The binder covers a patch of strands and neighboring loops on a cold shock domain-containing protein from Limosilactobacillus. The strands display tryptophan, phenylalanine and tyrosine rings, while two lysines and an arginine give the surface positive charge.

Target sequence: MLTGTVKQYDQQKGWGFISIPHEPAVYVHARGIMPYDRHELRSGDRVSLVVIQGKRGPQAARVKIIR

The binder is a 90-residue minibinder that meets this surface with its first two helices.

Starting sequence: SREERLVYDFVHELKTFANHKIADLEELVEEGKSREELEAFAEEVIEDEKGILEFFFKDKGASEEEKAAIRAAAEELIEKTKERQRKAMQ

Predicted complex (target, then binder):
């Protein structure tokens, strides 16, 4: 489980990027965000996440806002 | 160098985005979406890639020399995305 900061997230399009220290930003799709937080995610939010590797490349999963 | 790091980070972000969006486009083709729907999706992806570039400039505060290098990389990557889209929609 990693901690990151939302770099950008477009609610209408359902994708964005999460910054992780010392790494390129990680792509996030709305489906990778826990349902409770999916419609509240904003740039600057601190989040917990995991990075999964798929055939499309890495992406964030189990994204939760740290409050 | 800082320029090399910024270019690397940007290229990684844009390639990651493109891979996800090409896969999305391929799914729309497989679902039998109309030519008009496919072209609209493809156009939106290109506009999004341009938006990622502009956001990257705001986020990083790049010098004019660093911006030039990043723009050159963006131009090449965007053209590659267009080529991949054309192949996916054949």
């Amino acid at each position: 489980m990693l901690t990151g900061t939302v770099k950008q997230y477009d609610q209408q399009k359902g994708w964005g990027f999460i910054s992780i220290p010392h790494e390129p930003a990680v792509y996030v799709h709305a489906r990778g965000i826990m349902p409770y937080d999916r419609h509240e995610l904003r740039s600057g939010d601190r989040v917990s996440l995991v990075v999964i590797q798929g055939k499309r490349g890495p992406q964030a999963a189990r994204v939760k806002i740290i409050r | 160098s800082r320029e090399e790091r910024l270019v690397y980070d940007f290229v990684h972000e844009l390639k990651t985005f493109a891979n996800h969006k090409i896969a999305d486009l391929e799914e729309l083709v497989e679902e039998g979406k109309s030519r008009e729907e496919l072209e609209a999706f493809a156009e939106e992806v290109i506009e999004d890639e341009k938006g990622i570039l502009e956001f990257f400039f705001k986020d990083k505060g790049a010098s004019e020399e660093e911006k030039a290098a990043i723009r050159a990389a963006a131009e090449e990557l965007i053209e590659k995305t267009k080529e991949r889209q054309r192949k996916a929609m054949q």

All structures and binding effects here are computed rather than measured, so they may be mistaken. Each design makes one replacement in the parent sequence, meaning the best binder sequence up to that point.

## Design 1: H20F

Binder H20, in helix 1, rests against target Y27, R56 and Q59 and hydrogen-bonds to the backbone of P58. How does H20F compare with the parent sequence?

It probably matches the parent sequence, which is retained. Phenylalanine loses the hydrogen bond but touches target Y27, R56, G57, P58 and Q59, so broader packing may offset the loss.

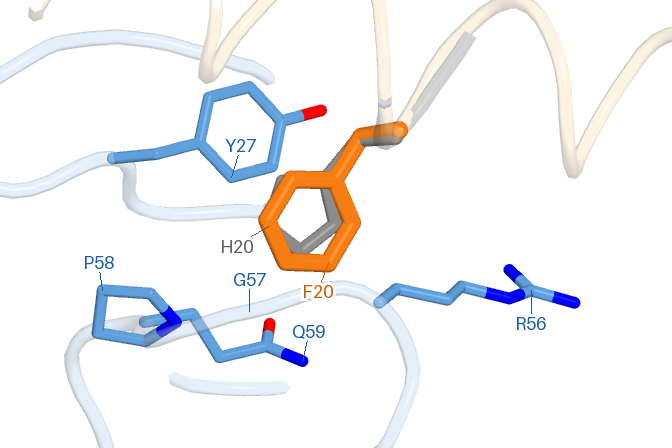
H20F with target Y27, R56 and P58, showing the old side chain in gray, the new one in orange and target residues in blue. In every panel, a dashed line is a polar contact in that particular model; only those that persist from model to model count as bonds in the text.

## Design 2: E13Q

Binder E13, in helix 1, forms a salt bridge with target K7 and lies against target F17 and A25. Is E13Q likely to reinforce the interaction?

Yes, the prediction is a stronger interaction, and E13Q joins the parent sequence. Glutamine gives up the salt bridge but keeps the packing. Binder F17 now meets target F17, while binder T16 leaves target Y27. A neutral amide may be easier than a charge to bury beside a ring.

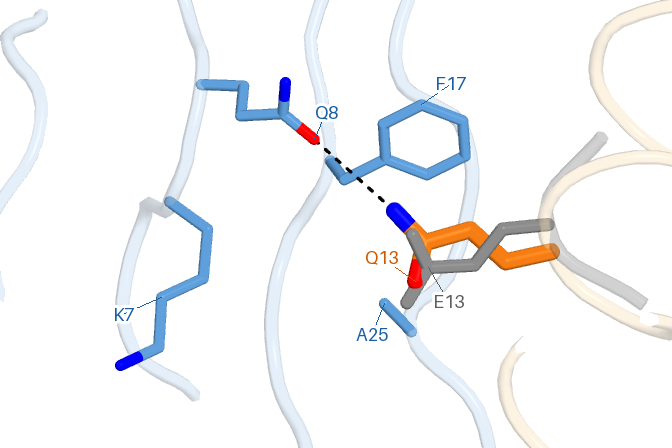
E13Q with target K7, Q8, F17 and A25.

## Design 3: D48N

In helix 2, binder D48 touches target K13 and W15, forming a salt bridge with the lysine. Does D48N improve complementarity?

No, predicted binding worsens. Asparagine keeps only the W15 contact. Binder E44 also loses its bridge to target K13, and binder D59 its packing against target K7. The negative charge probably helps hold the K13 side chain in place.

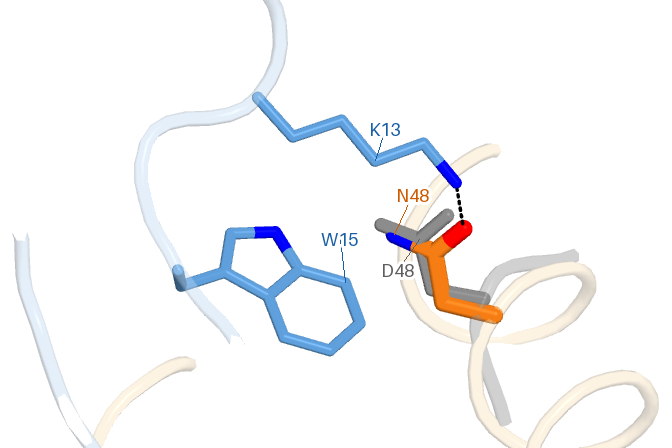
D48N beside target K13 and W15.

## Design 4: D9N

Binder D9, in helix 1, touches P24 in a target loop. What effect does D9N have on affinity?

Computed affinity decreases. Asparagine still touches the proline, so the contacts do not explain the drop.

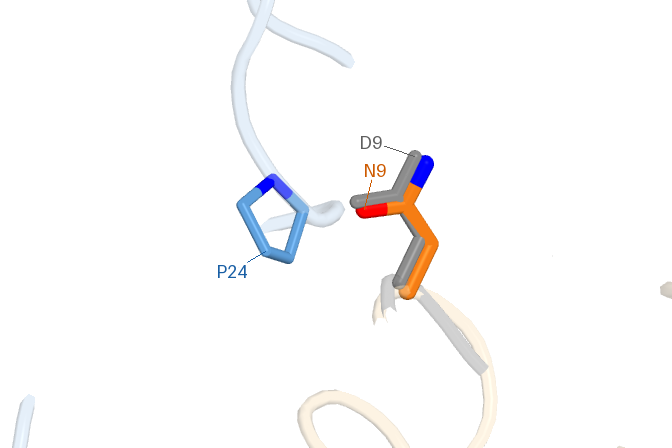
D9N beside target P24.

## Design 5: E27Q

Binder E27, in helix 1, makes a salt bridge with R56 in a target loop. Is E27Q worse at binding than the parent sequence?

No, they are predicted to be comparable, and the parent sequence stays. Glutamine has no lasting target contact. The bridge may be dispensable because binder D24 also pairs with that arginine.

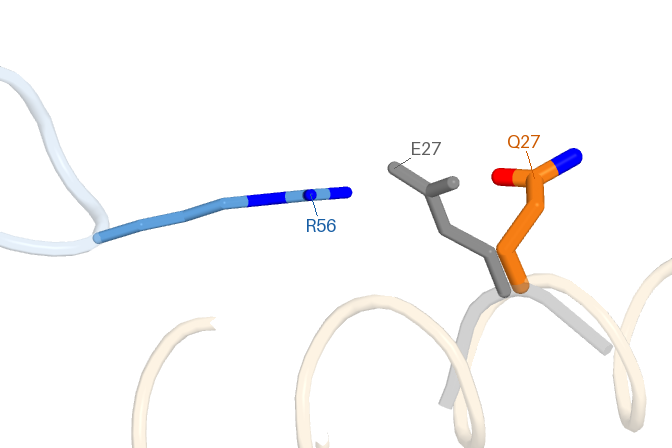
E27Q with target R56.

## Design 6: Y8I

Binder Y8, in helix 1, leans on target P24. What does Y8I do to affinity?

It lowers the predicted affinity. Isoleucine makes no consistent contact with the target. Aromatic rings stack well on proline, and the shorter, branched side chain probably cannot reach it.

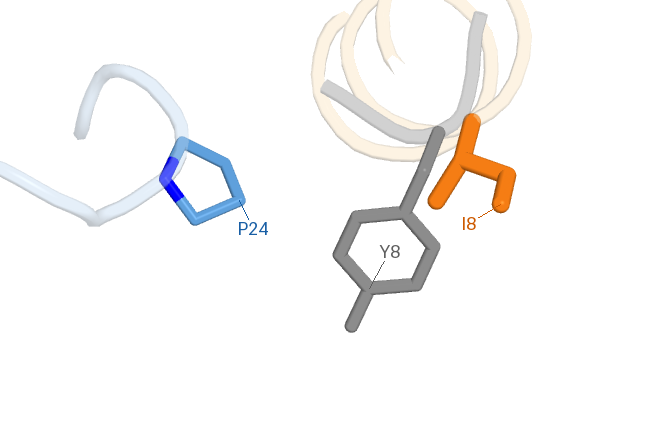
Y8I with target P24.

## Design 7: Q13M

Binder Q13 lies against target F17 and A25. How does Q13M fare against the parent sequence?

It probably underperforms. Methionine touches the same two residues, so the contacts offer no clear cause. The site may prefer a polar, uncharged tip to a hydrophobic one.

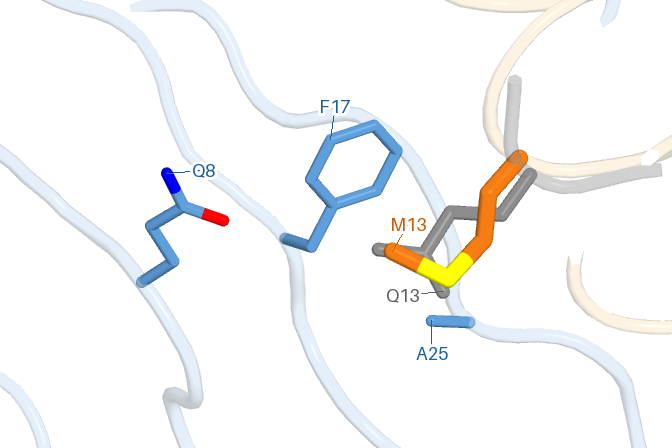
Q13M with target Q8, F17 and A25.

## Design 8: K21L

Binder K21, in helix 1, rests on target W15. Is the interaction likely to be reinforced by K21L?

No, it is predicted to be severely undermined. The binder cannot be placed reliably on the target, leaving no new contacts to interpret. One possibility is that lysine's long, charged side chain suits the tryptophan ring in a way that leucine cannot.

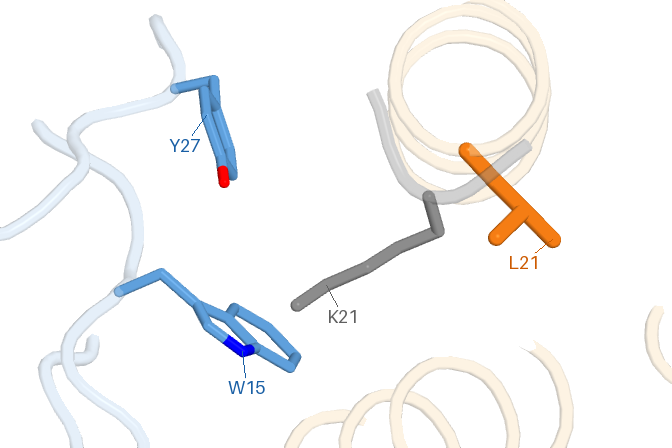
K21L with target W15 and Y27.

## Design 9: Q13L

The glutamine at binder position 13 contacts target F17 and A25. Does Q13L improve the fit?

No, modelled binding worsens sharply. Leucine keeps target F17 but loses A25, and binder F17 separates from target Y27. A branched hydrophobic side chain may fit poorly here and disturb the neighboring rings.

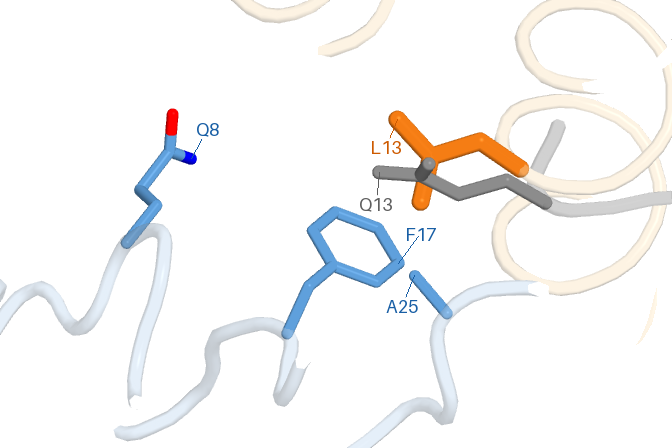
Q13L with target Q8, F17 and A25.

## Design 10: D24H

Binder D24, in helix 1, forms a salt bridge with target R56. How does D24H affect affinity?

Affinity is expected to decrease. Histidine only grazes the arginine, and its mostly neutral ring probably cannot replace the attraction between opposite charges.

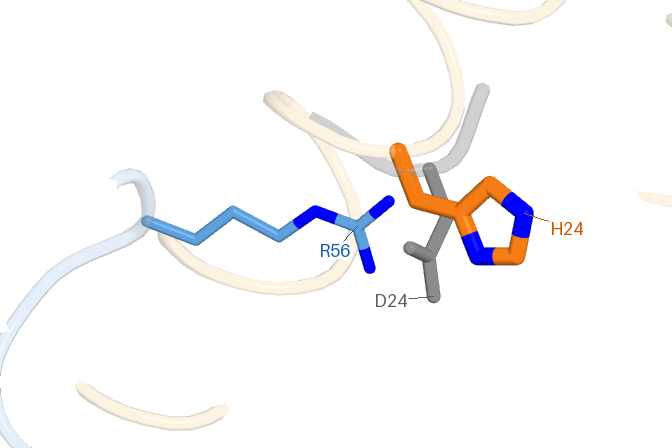
D24H with target R56.

## Design 11: Y8E

The tyrosine at binder position 8 sits against target P24. Does Y8E bind worse than the parent sequence?

Yes, far worse in the prediction. Glutamate finds no stable partner on the target. As with isoleucine, the proline contact disappears, and a negative charge next to binder D9 may add a further cost.

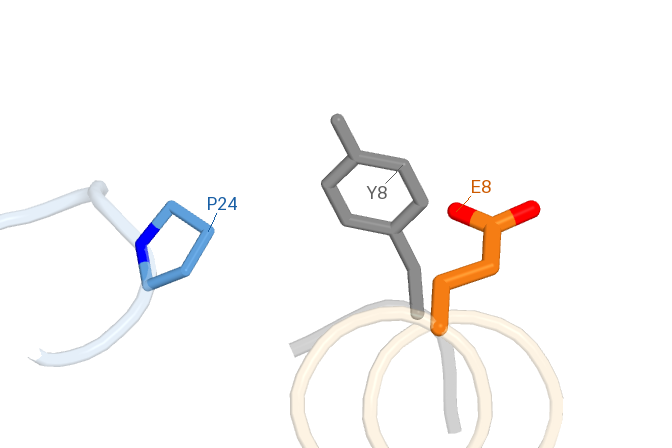
Y8E with target P24.

## Design 12: D24Y

Binder D24 pairs its charge with target R56. What does D24Y do to affinity?

It lowers the computed affinity. Tyrosine does not settle against the target, although binder E44 gains packing with target K13. Together with D24H, this suggests that the arginine is better served here by an acid than by a ring.

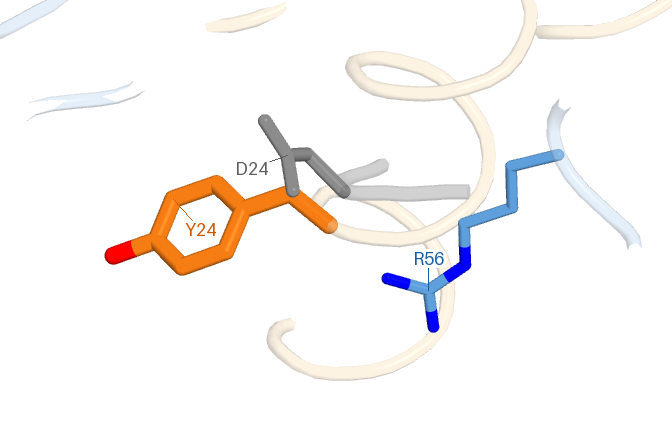
D24Y with target R56.

## Design 13: A23E

Binder A23, in helix 1, sits against target R56. How does A23E compare with the parent sequence?

It probably underperforms by a wide margin. Glutamate touches the arginine but forms no salt bridge. The position may be too cramped for it, and nearby binder D24 and E27 may repel another acid.

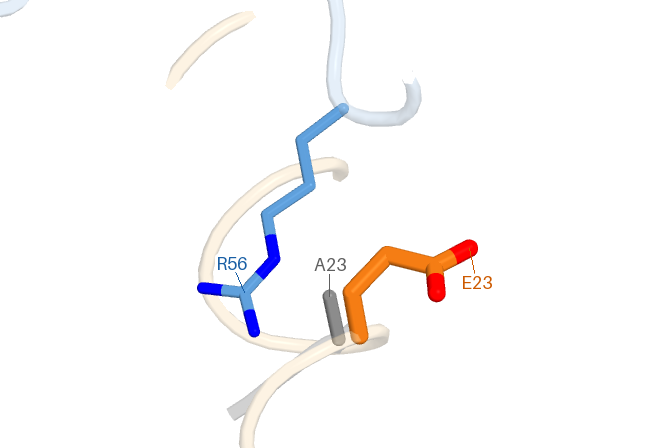
A23E beside target R56.

## Design 14: A23G

Binder A23 contacts target R56, and glycine would remove its methyl group. Is A23G likely to reinforce the interaction?

Yes, modelled binding strengthens, and A23G joins E13Q in the parent sequence. Binder G23 and H20 each gain a backbone hydrogen bond with target R56. Removing the side chain probably lets the arginine approach the helix, which also fits the result with bulkier glutamate.

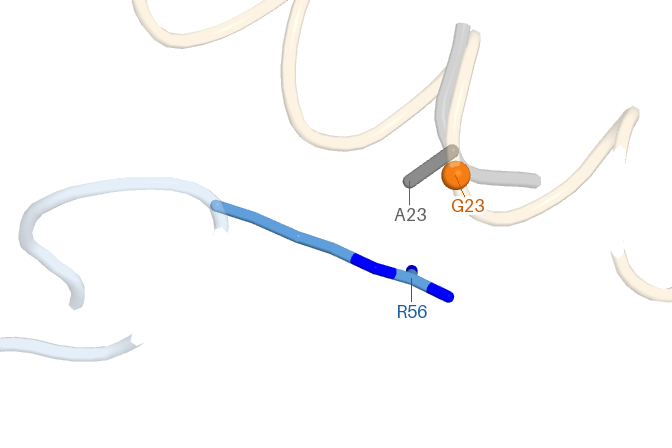
A23G beside target R56.

## Design 15: H20R

Binder H20 touches target Y27, R56 and Q59, with backbone-mediated hydrogen bonds to R56 and P58. Does H20R improve complementarity?

No, predicted binding is much worse. Arginine still touches target Y27 and R56 and hydrogen-bonds to Q59, but both earlier hydrogen bonds vanish, and binder K21 leaves target W15. Since phenylalanine is tolerated in the starting sequence, the site may prefer a ring to a long cation beside target R56.

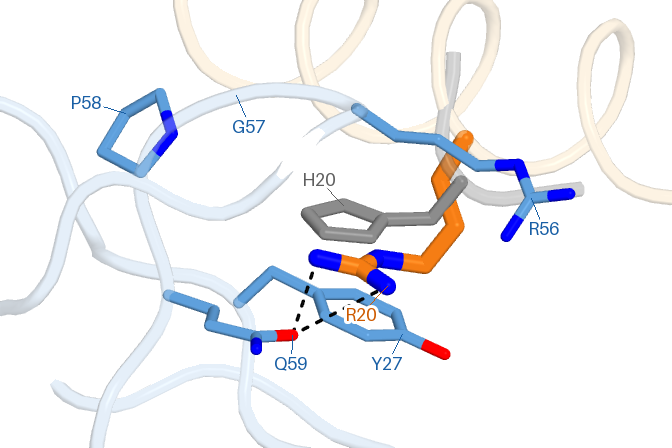
H20R with target Y27, R56, P58 and Q59.

## Design 16: F55H

Binder F55, in helix 2, lies against target K7 and Q8. What effect does F55H have on affinity?

No discernible effect is predicted, so the parent sequence stays. Histidine keeps the contact with target Q8 and trades packing on K7 for a hydrogen bond to its backbone, apparently an even exchange.

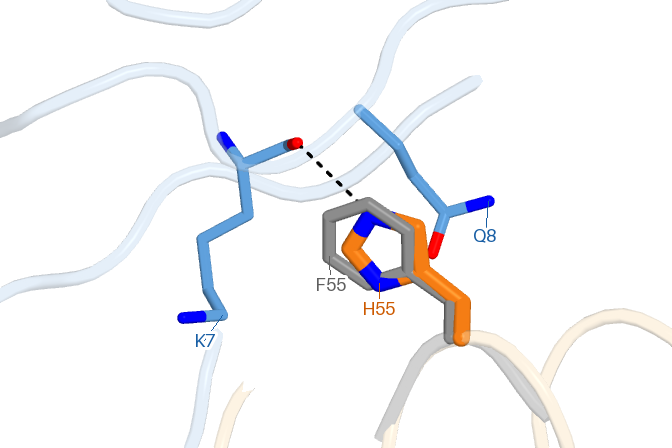
F55H with target K7 and Q8.

## Design 17: I52K

Binder I52, in helix 2, nestles against target W15 and F17. Is I52K worse at binding than the parent sequence?

Yes, it is predicted to be far worse. Lysine touches both rings and hydrogen-bonds to target Q8. Binder T16 gains contact with target F17, while binder D59 loses packing against target K7. The cost of burying a charge probably outweighs the added contacts.

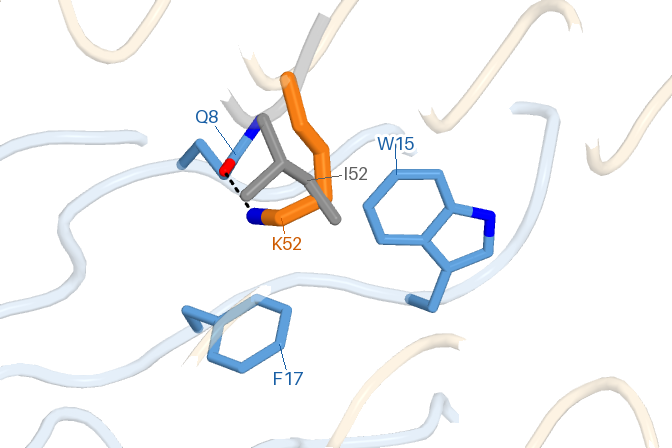
I52K with target Q8, W15 and F17.

## The best design

The best design overall is E13Q + A23G. It is predicted to bind far better than the starting sequence, and its interface is modelled with confidence.

Final sequence: SREERLVYDFVHQLKTFANHKIGDLEELVEEGKSREELEAFAEEVIEDEKGILEFFFKDKGASEEEKAAIRAAAEELIEKTKERQRKAMQ

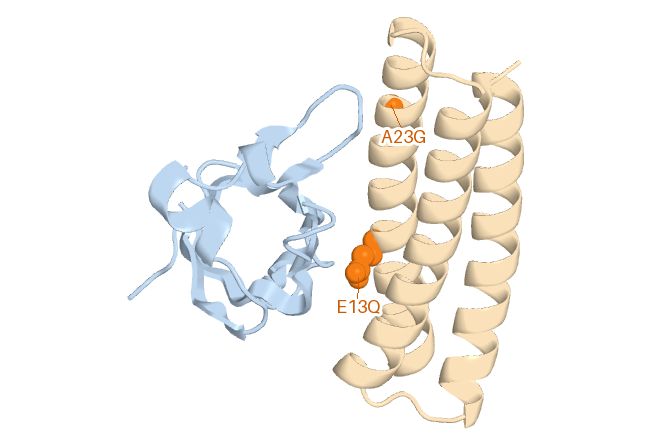
The final complex, with the target in pale blue, the binder in pale orange and the E13Q + A23G replacements as orange spheres.

## What this target wants from a binder

The predictions favor covering target W15, F17 and Y27 with binder F17 and a hydrophobic I52, supported by K21 against the tryptophan. At binder position 13, neutral, polar glutamine does better than glutamate, methionine or leucine. A ring suits binder position 20, and tyrosine at position 8 maintains the contact with target P24.

Around target R56, they favor room and a well-placed charge: glycine at binder position 23 and aspartate at 24. Target K13 likewise appears to want the acid at binder position 48. There is more freedom at binder positions 27 and 55, which tolerate glutamine and histidine respectively.

The replacements most to avoid, by predicted binding, put a charge at binder position 8, 20, 23 or 52, or a leucine at 13 or 21.